# A minibinder against the RelE toxin

The target was RelE, the toxin of a bacterial toxin–antitoxin addiction module. The binding site consisted mostly of loops, together with the target's N-terminus and aromatic side chains from nearby strands.

Target sequence: MLIIHPSTRFKRSYKRMPAKIKKDFSQKIKVFQKDPFKPSLNTHKLKGKLDEYYSFYLKDGYRVLLDFAGENTVILVNIGSHEDYSKWSR

The starting design, a helical minibinder of 72 residues: MTLEEVLRDPELLDRLVEFLIRSPERGSYMERILIEGLEEMVAEGVSRERIAERIRNAAGFLPRPIAEFLRQ

Structure prediction before any mutation:
Amino acid sequence: MLIIHPSTRFKRSYKRMPAKIKKDFSQKIKVFQKDPFKPSLNTHKLKGKLDEYYSFYLKDGYRVLLDFAGENTVILVNIGSHEDYSKWSR
Amino acid sequence: MTLEEVLRDPELLDRLVEFLIRSPERGSYMERILIEGLEEMVAEGVSRERIAERIRNAAGFLPRPIAEFLRQ
């Protein structure tokens, strides 16, 4: 299984997420930890300034920002809405 | 030939999948996860479209075997 390390920024953002999104994340992170490219997650590489990062989708246009930082380690960099994502790429 | 050309051609995609599954060594933990998941999808009869999508999204973690296949 992958080792998951939530960053300080992720933890702060996560506290502000709606309960529905927290529940969806809890379910999907278990899937991700076993197979990060399971099709249901739609994990994909980002473009532009964030092109070294990946993301997978949650409900309602929310998403998780990922850094595959080591051989078996993934950093959860941030979580947020579609609008929040736009701000990350600035 | 390019990866996208392979992923769009059913015969080439089948050959790429076979090549990846039969690789004798998996260099990283991520490569092992990706290939084992691919084996599972094939065994379950998952569509070529979904198999191609997985390979497209994960290609950055399989650079050597993909590059080797494309050279043939």

All structures and all shifts in binding described here came from computation, not from experiment.

The starting binder met the target with its third and fourth helices. From helix 3, Tyr29, Met30 and Ile33 gathered around target Leu2, while Leu34 and Met41 touched the target loop running from Asp35 to Pro39. From helix 4, Arg54, Asn57, Ala58 and Phe61 surrounded Phe37 of that loop. Each mutant was made from the best design so far and compared with it.

## The contact face of helix 3

The first mutant carried M30V, and computed binding went down sharply. Binder Met30 had rested against target Leu2, Pro36 and Phe68, whereas the valine mutant could not be placed reliably on the target. Valine is shorter than methionine and branches close to the backbone, so it may have fitted this patch poorly in the setting of the starting design.

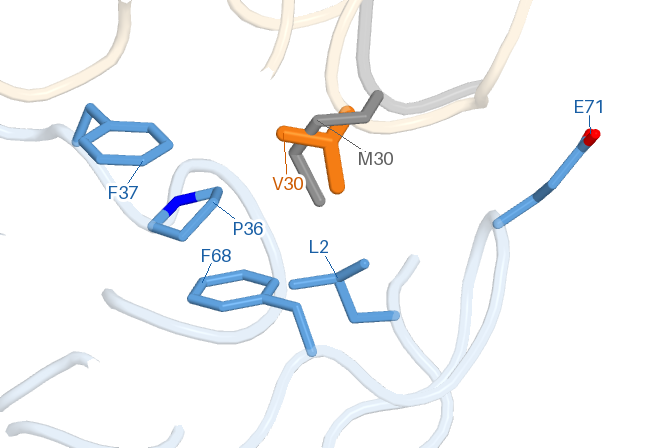
Binder substitution M30V near target Leu2, Pro36, Phe37 and Phe68, with the old side chain in gray, the new one in orange and target residues in blue. Dashes in these pictures mark polar contacts in a single prediction; the text goes by what most predictions agree on, which may be fewer bonds.

L34T was predicted to be harmless, though it brought no gain. Binder Leu34 had leaned on target Phe37, which the smaller, more polar threonine only grazed. Binder Met30 also lost touch with target Leu2 and Pro36, as did binder Ile33 with target Asp35. These contacts appeared dispensable, but the starting design remained the best so far.

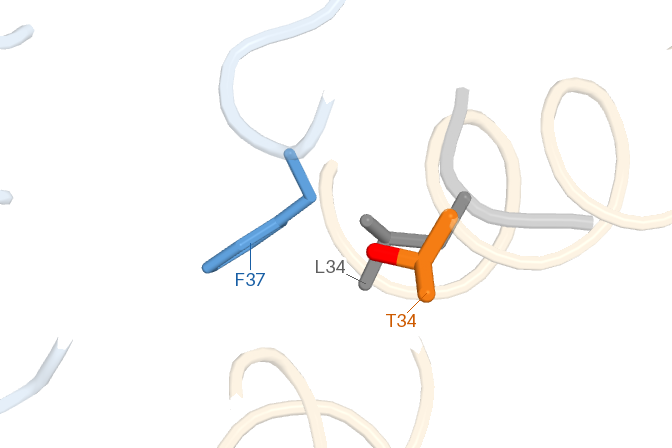
Binder substitution L34T beside target Phe37.

Together, I33F, E53Q and N57M were predicted to destabilize the complex severely. Binder Ile33 had contacted target Leu2 and Asp35, while on helix 4 Glu53 had brushed target Asn42 and Asn57 had lain against target Phe37. No dependable bound structure emerged. A bulky ring at position 33 or the loss of an amide at 57 could have been responsible, but their effects were not separated.

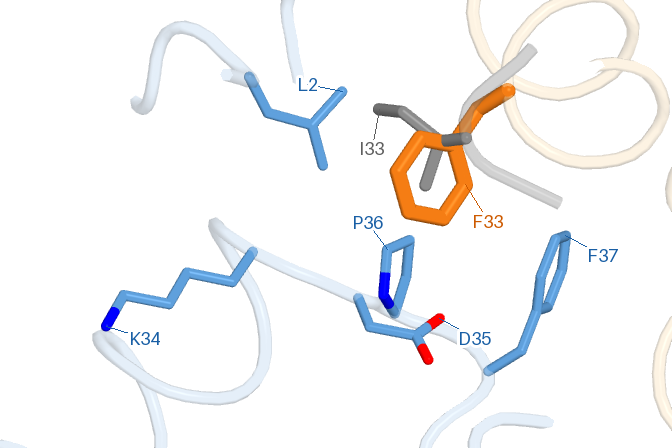
Binder substitution I33F with target Leu2, Asp35, Pro36 and Phe37.

Predicted binding was also greatly reduced by M30F, I33T and R54K, which left the binder's position uncertain. The first two reshaped the hydrophobic surface facing target Leu2. The third replaced binder Arg54, which had formed a salt bridge with target Asp35 and a hydrogen bond to the backbone of target Phe37. Lysine keeps the charge but lacks arginine's broad guanidinium group, so it may have struggled to serve both partners.

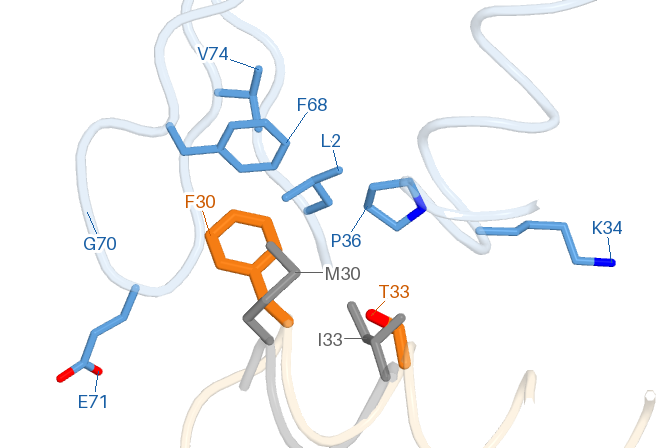
Binder substitutions M30F and I33T near target Leu2, Lys34, Pro36 and Phe68.

## Helix 4 and the edge of the site

With R50E, predicted binding was essentially unchanged. Binder Arg50, on helix 4, had no lasting contact with the target, and glutamate made only glancing contact with target Pro39. This peripheral location probably explained why a charge reversal was tolerated. The mutant was not adopted.

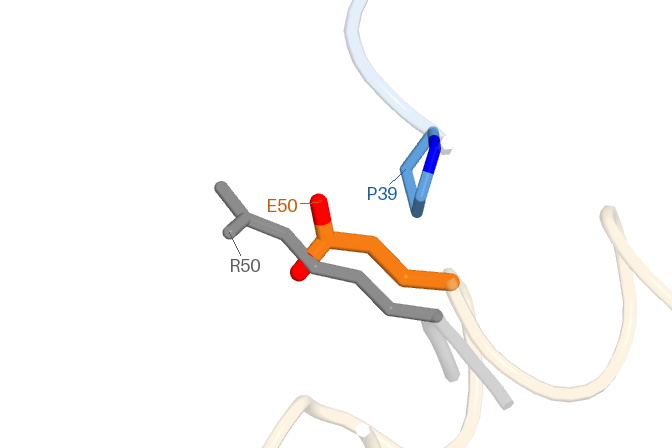
Binder substitution R50E beside target Pro39.

The F61D mutant was far inferior by the score. Binder Phe61, farther along helix 4, had nestled among target Phe37, Tyr54 and Phe68, and with aspartate there was no convincing complex. Removing the ring and offering a charged group to this aromatic cluster would be expected to cost both hydrophobic contact and the energy of stripping water from the charge.

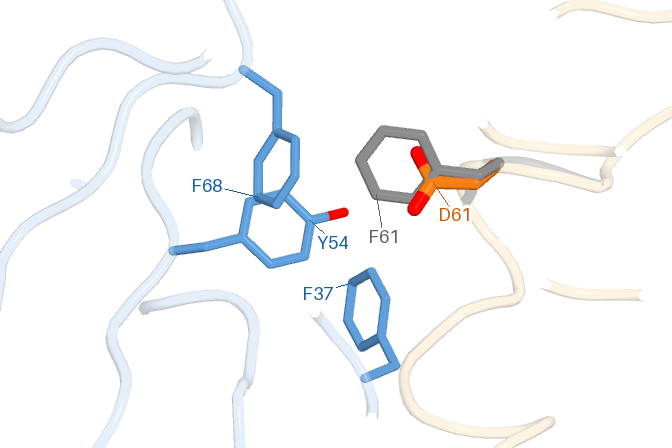
Binder substitution F61D, laid onto the earlier design's pose, with target Phe37, Tyr54 and Phe68.

The next mutant combined L34T, R50E and E53Q, and computed binding went up. The new side chains did little directly: Thr34 skimmed target Phe37, Glu50 skimmed target Pro39, and Gln53 gave up the faint contact that glutamate had made with target Asn42. Nearby, however, binder Asn57 gained a hydrogen bond to Asn42. Binder Ile33 shifted from target Asp35 to Pro36, and binder Met30 let go of target Leu2 and Pro36.

The new hydrogen bond may have contributed to the gain. L34T and R50E had each been neutral, but E53Q was never tried alone, so its own effect could not be told from that of the combination. All three were carried forward in the new best design so far.

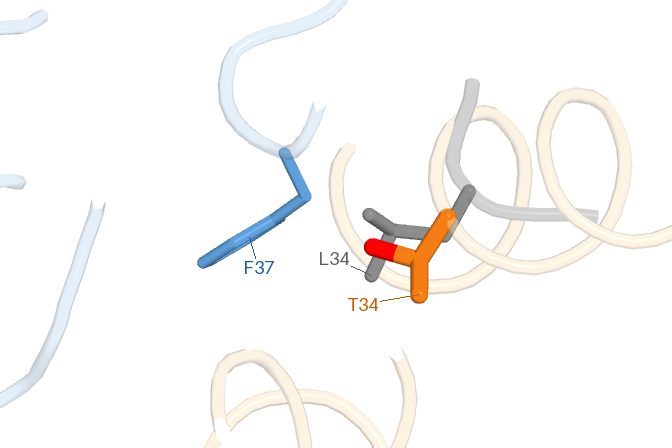
Binder substitution L34T next to target Phe37.

## Around the target's Asp35–Pro39 loop

M30V, M41W and R54Y were predicted to be very harmful as a set. Binder Met30 had touched target Phe68, binder Met41 had met target Pro39, and binder Arg54 had lain along target Phe37 while keeping its salt bridge and backbone hydrogen bond. The mutant found no well-defined position. Tyrosine cannot form a salt bridge with target Asp35, a plausible cost, although the other substitutions may also have mattered.

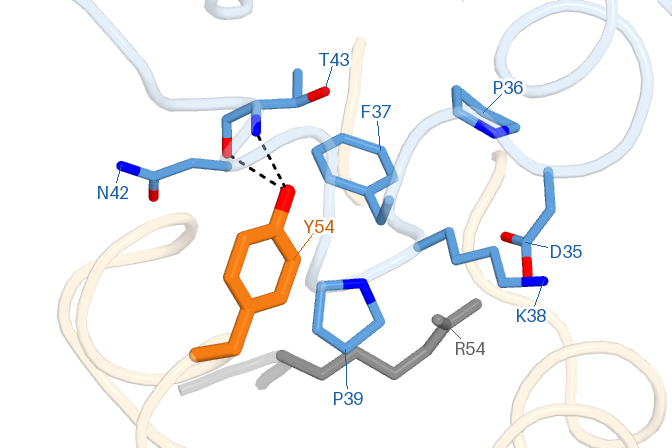
Binder substitution R54Y with the target's Asp35–Pro39 loop, Asn42 and Thr43.

Computed binding fell steeply with S28N, I33F and R54F. Ser28, in a binder loop, had made no persistent target contact, while binder Ile33 had rested on target Pro36. Phenylalanine at binder position 54 could offer neither a charge to target Asp35 nor a side-chain hydrogen bond to the loop's backbone. Without a trustworthy model of the complex, that remained only a possible explanation.

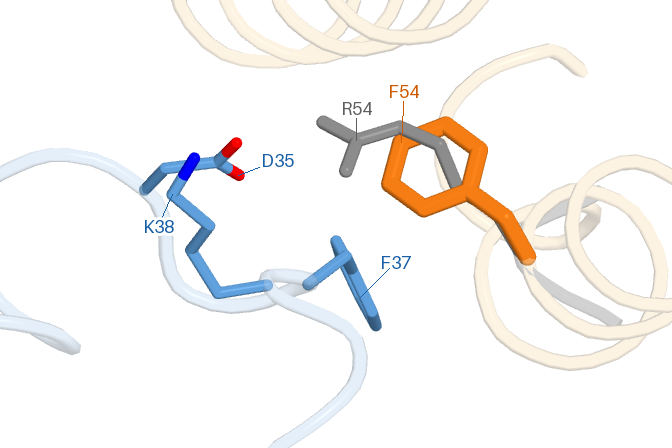
Binder substitution R54F, laid onto the earlier design's pose, near target Asp35, Phe37 and Lys38.

A mutant bearing N57T, A58Q and F61G was predicted to destabilize the complex greatly, and its docking was unresolved. In the best design so far, binder Asn57 had contacted target Phe37, Thr43 and His44, with hydrogen bonds to target Asn42 and the Thr43 backbone. Binder Ala58 and Phe61 had also flanked target Phe37. Threonine may have fallen short of the polar partners and glutamine may have crowded Phe37, while glycine removed the ring altogether and tends to weaken helices.

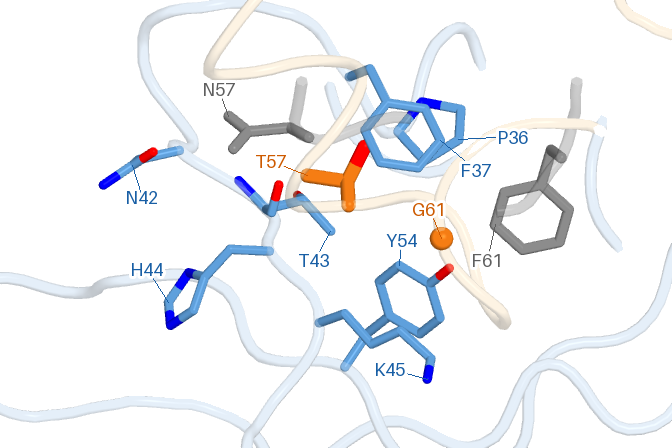
Binder substitutions N57T and F61G, laid onto the earlier design's pose, with target Phe37, Asn42, Thr43, His44 and Tyr54.

## The target's N-terminus

Y29F reduced predicted binding by a wide margin. Binder Tyr29, on helix 3, had lain against target Met1, Leu2, Glu71 and Asn72 and formed a hydrogen bond to the Met1 backbone. Phenylalanine kept all those neighbors but lost the hydrogen bond, and binder Ile33 slipped away from target Pro36. Because the two side chains differ only by a hydroxyl, the comparison suggested that this polar anchor mattered in a way that the ring alone could not replace.

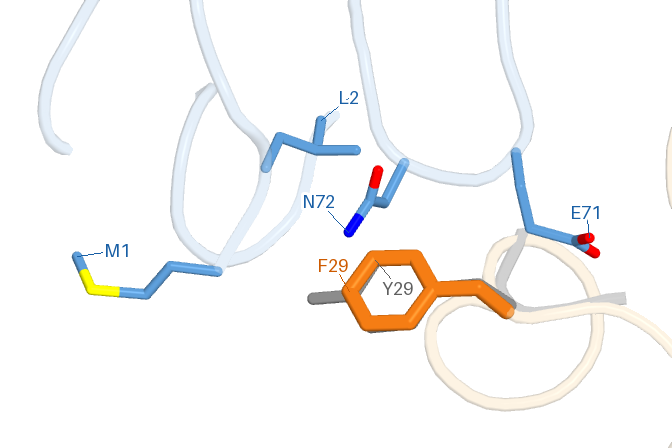
Binder substitution Y29F among target Met1, Leu2, Glu71 and Asn72.

## Both helices around target Phe37

The combination of M30V, N57A and A58N was markedly inferior by the score. Binder Met30 had contacted target Phe68, and binder Asn57 and Ala58 had both bordered target Phe37. The new contacts could not be read with confidence. Alanine lacks the amide for bonding to target Asn42 and Thr43, and asparagine at 58 may have been too large or polar beside Phe37, but no single cause was isolated.

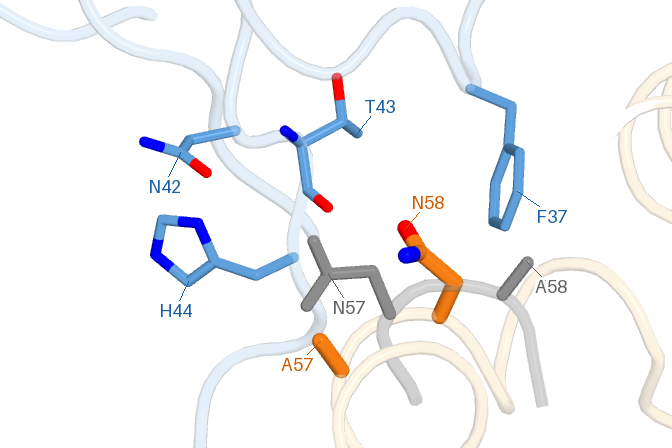
Binder substitutions N57A and A58N with target Phe37, Asn42, Thr43 and His44.

G37Y was predicted to be strongly harmful. Binder Gly37, on helix 3, had made only fleeting contact with target Asp35, and the tyrosine mutant had no settled placement. Glycine may have allowed the helix to approach the target loop closely, leaving no room for a large ring. A position with little contact can still be sensitive to size.

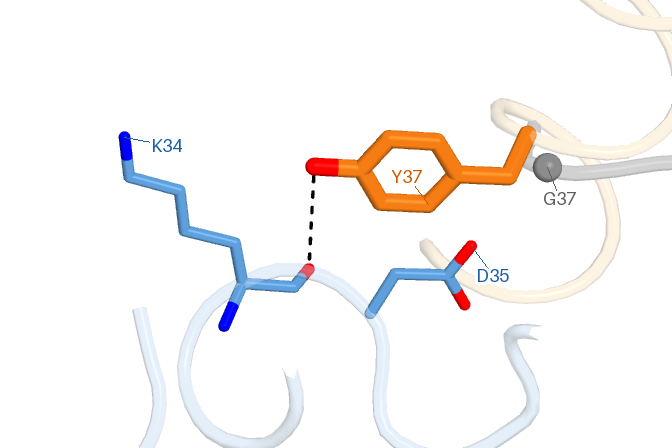
Binder substitution G37Y beside target Lys34 and Asp35.

With Y29K, R54Y and N57H, computed binding went far down, and no reliable arrangement was found. All three original binder residues had formed hydrogen bonds to the target backbone, at Met1, Phe37 and Thr43 respectively, and Arg54 had also paired with target Asp35. The replacements can form hydrogen bonds too, but their different lengths and shapes probably misplaced the bonding groups.

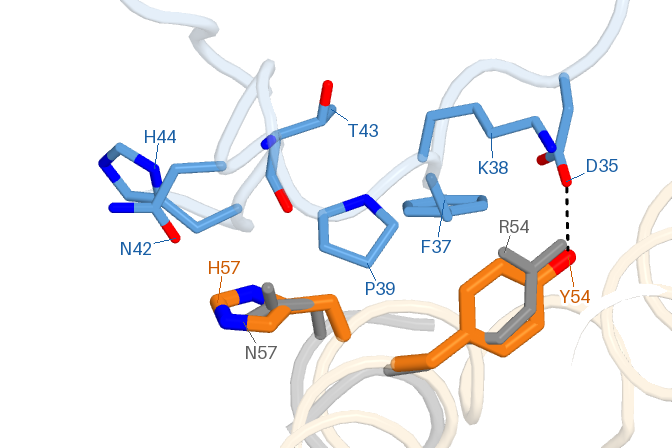
Binder substitutions N57H and R54Y near target Asp35, Phe37, Asn42, Thr43 and His44.

I33L, A58Y and F61Y together were predicted to destabilize the complex substantially, and the binding geometry was left in doubt. Binder Ile33 had touched target Pro36, Ala58 had sat against target Phe37, and Phe61 had occupied the target's aromatic cluster. Tyrosine at 58 was the largest change in size and may have clashed, though a buried hydroxyl at 61 or altered branching at 33 could also have contributed.

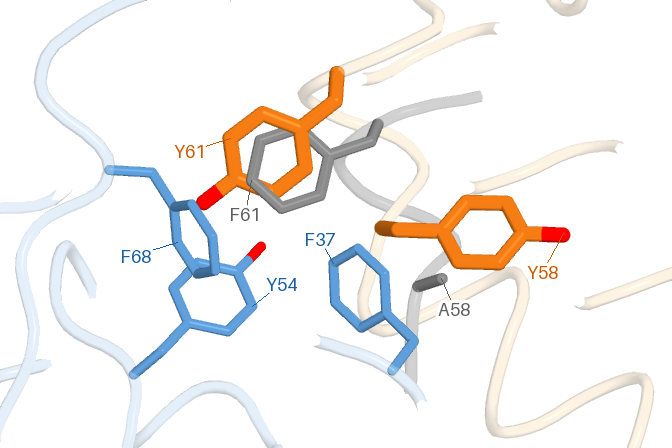
Binder substitutions F61Y and A58Y with target Phe37, Tyr54 and Phe68.

M30V, made alone in the best design so far, improved predicted binding. Binder Met30 had reached only target Phe68 in this background, whereas valine contacted both Phe68 and Phe37. Binder Ile33 moved from target Pro36 back to Asp35, and the substitution was kept.

The same substitution had been predicted to be very harmful in the starting design. One possibility was that shrinking binder Leu34 to threonine, a helical turn away, let valine settle against target Phe37, although R50E and E53Q also distinguished the two backgrounds. A verdict on a substitution evidently depended on the sequence around it.

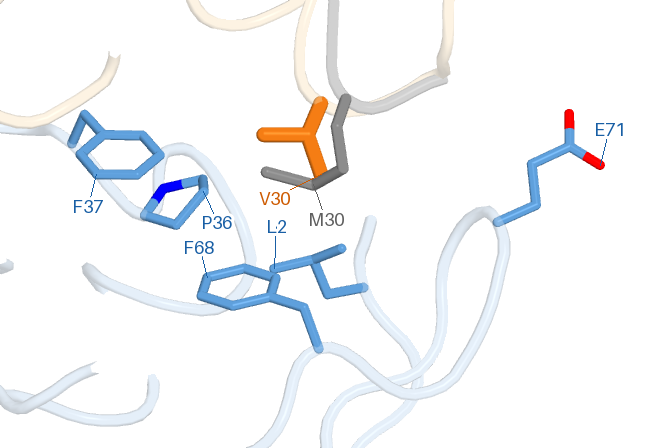
Binder substitution M30V with target Leu2, Pro36, Phe37 and Phe68.

## The interface as a whole

The best design overall carried M30V, L34T, R50E and E53Q. It was far superior to the starting design by the score, and its interface was predicted with confidence.

Final sequence: MTLEEVLRDPELLDRLVEFLIRSPERGSYVERITIEGLEEMVAEGVSREEIAQRIRNAAGFLPRPIAEFLRQ

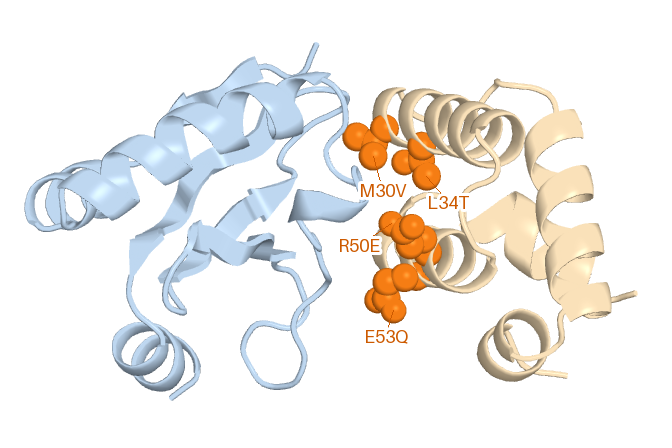
The whole final complex, with the target in pale blue, the binder in pale orange and the side chains that differ from the start as orange spheres.

The predictions favored a binder that enclosed target Phe37 and anchored itself to the target's backbone. The clearest evidence, from single substitutions, supported binder Phe61 in the cluster of target Phe37, Tyr54 and Phe68, and binder Tyr29 with its hydroxyl bonded to target Met1. Contacts and combined mutants pointed less directly to binder Arg54 for target Asp35 and the Phe37 backbone, binder Asn57 for target Asn42 and Thr43, and a small Ala58 against Phe37. Binder Ile33 and Met41 supplied nonpolar contact along the same target loop.

At binder position 30, valine was favored only in the company of Thr34, Glu50 and Gln53, while positions 34 and 50 tolerated the polar replacements tried. The predictions disfavored a negative charge at 61, loss of the hydroxyl at 29 and a bulky ring in place of binder Gly37, along with every combination that replaced binder Ile33, Arg54, Asn57 or Ala58.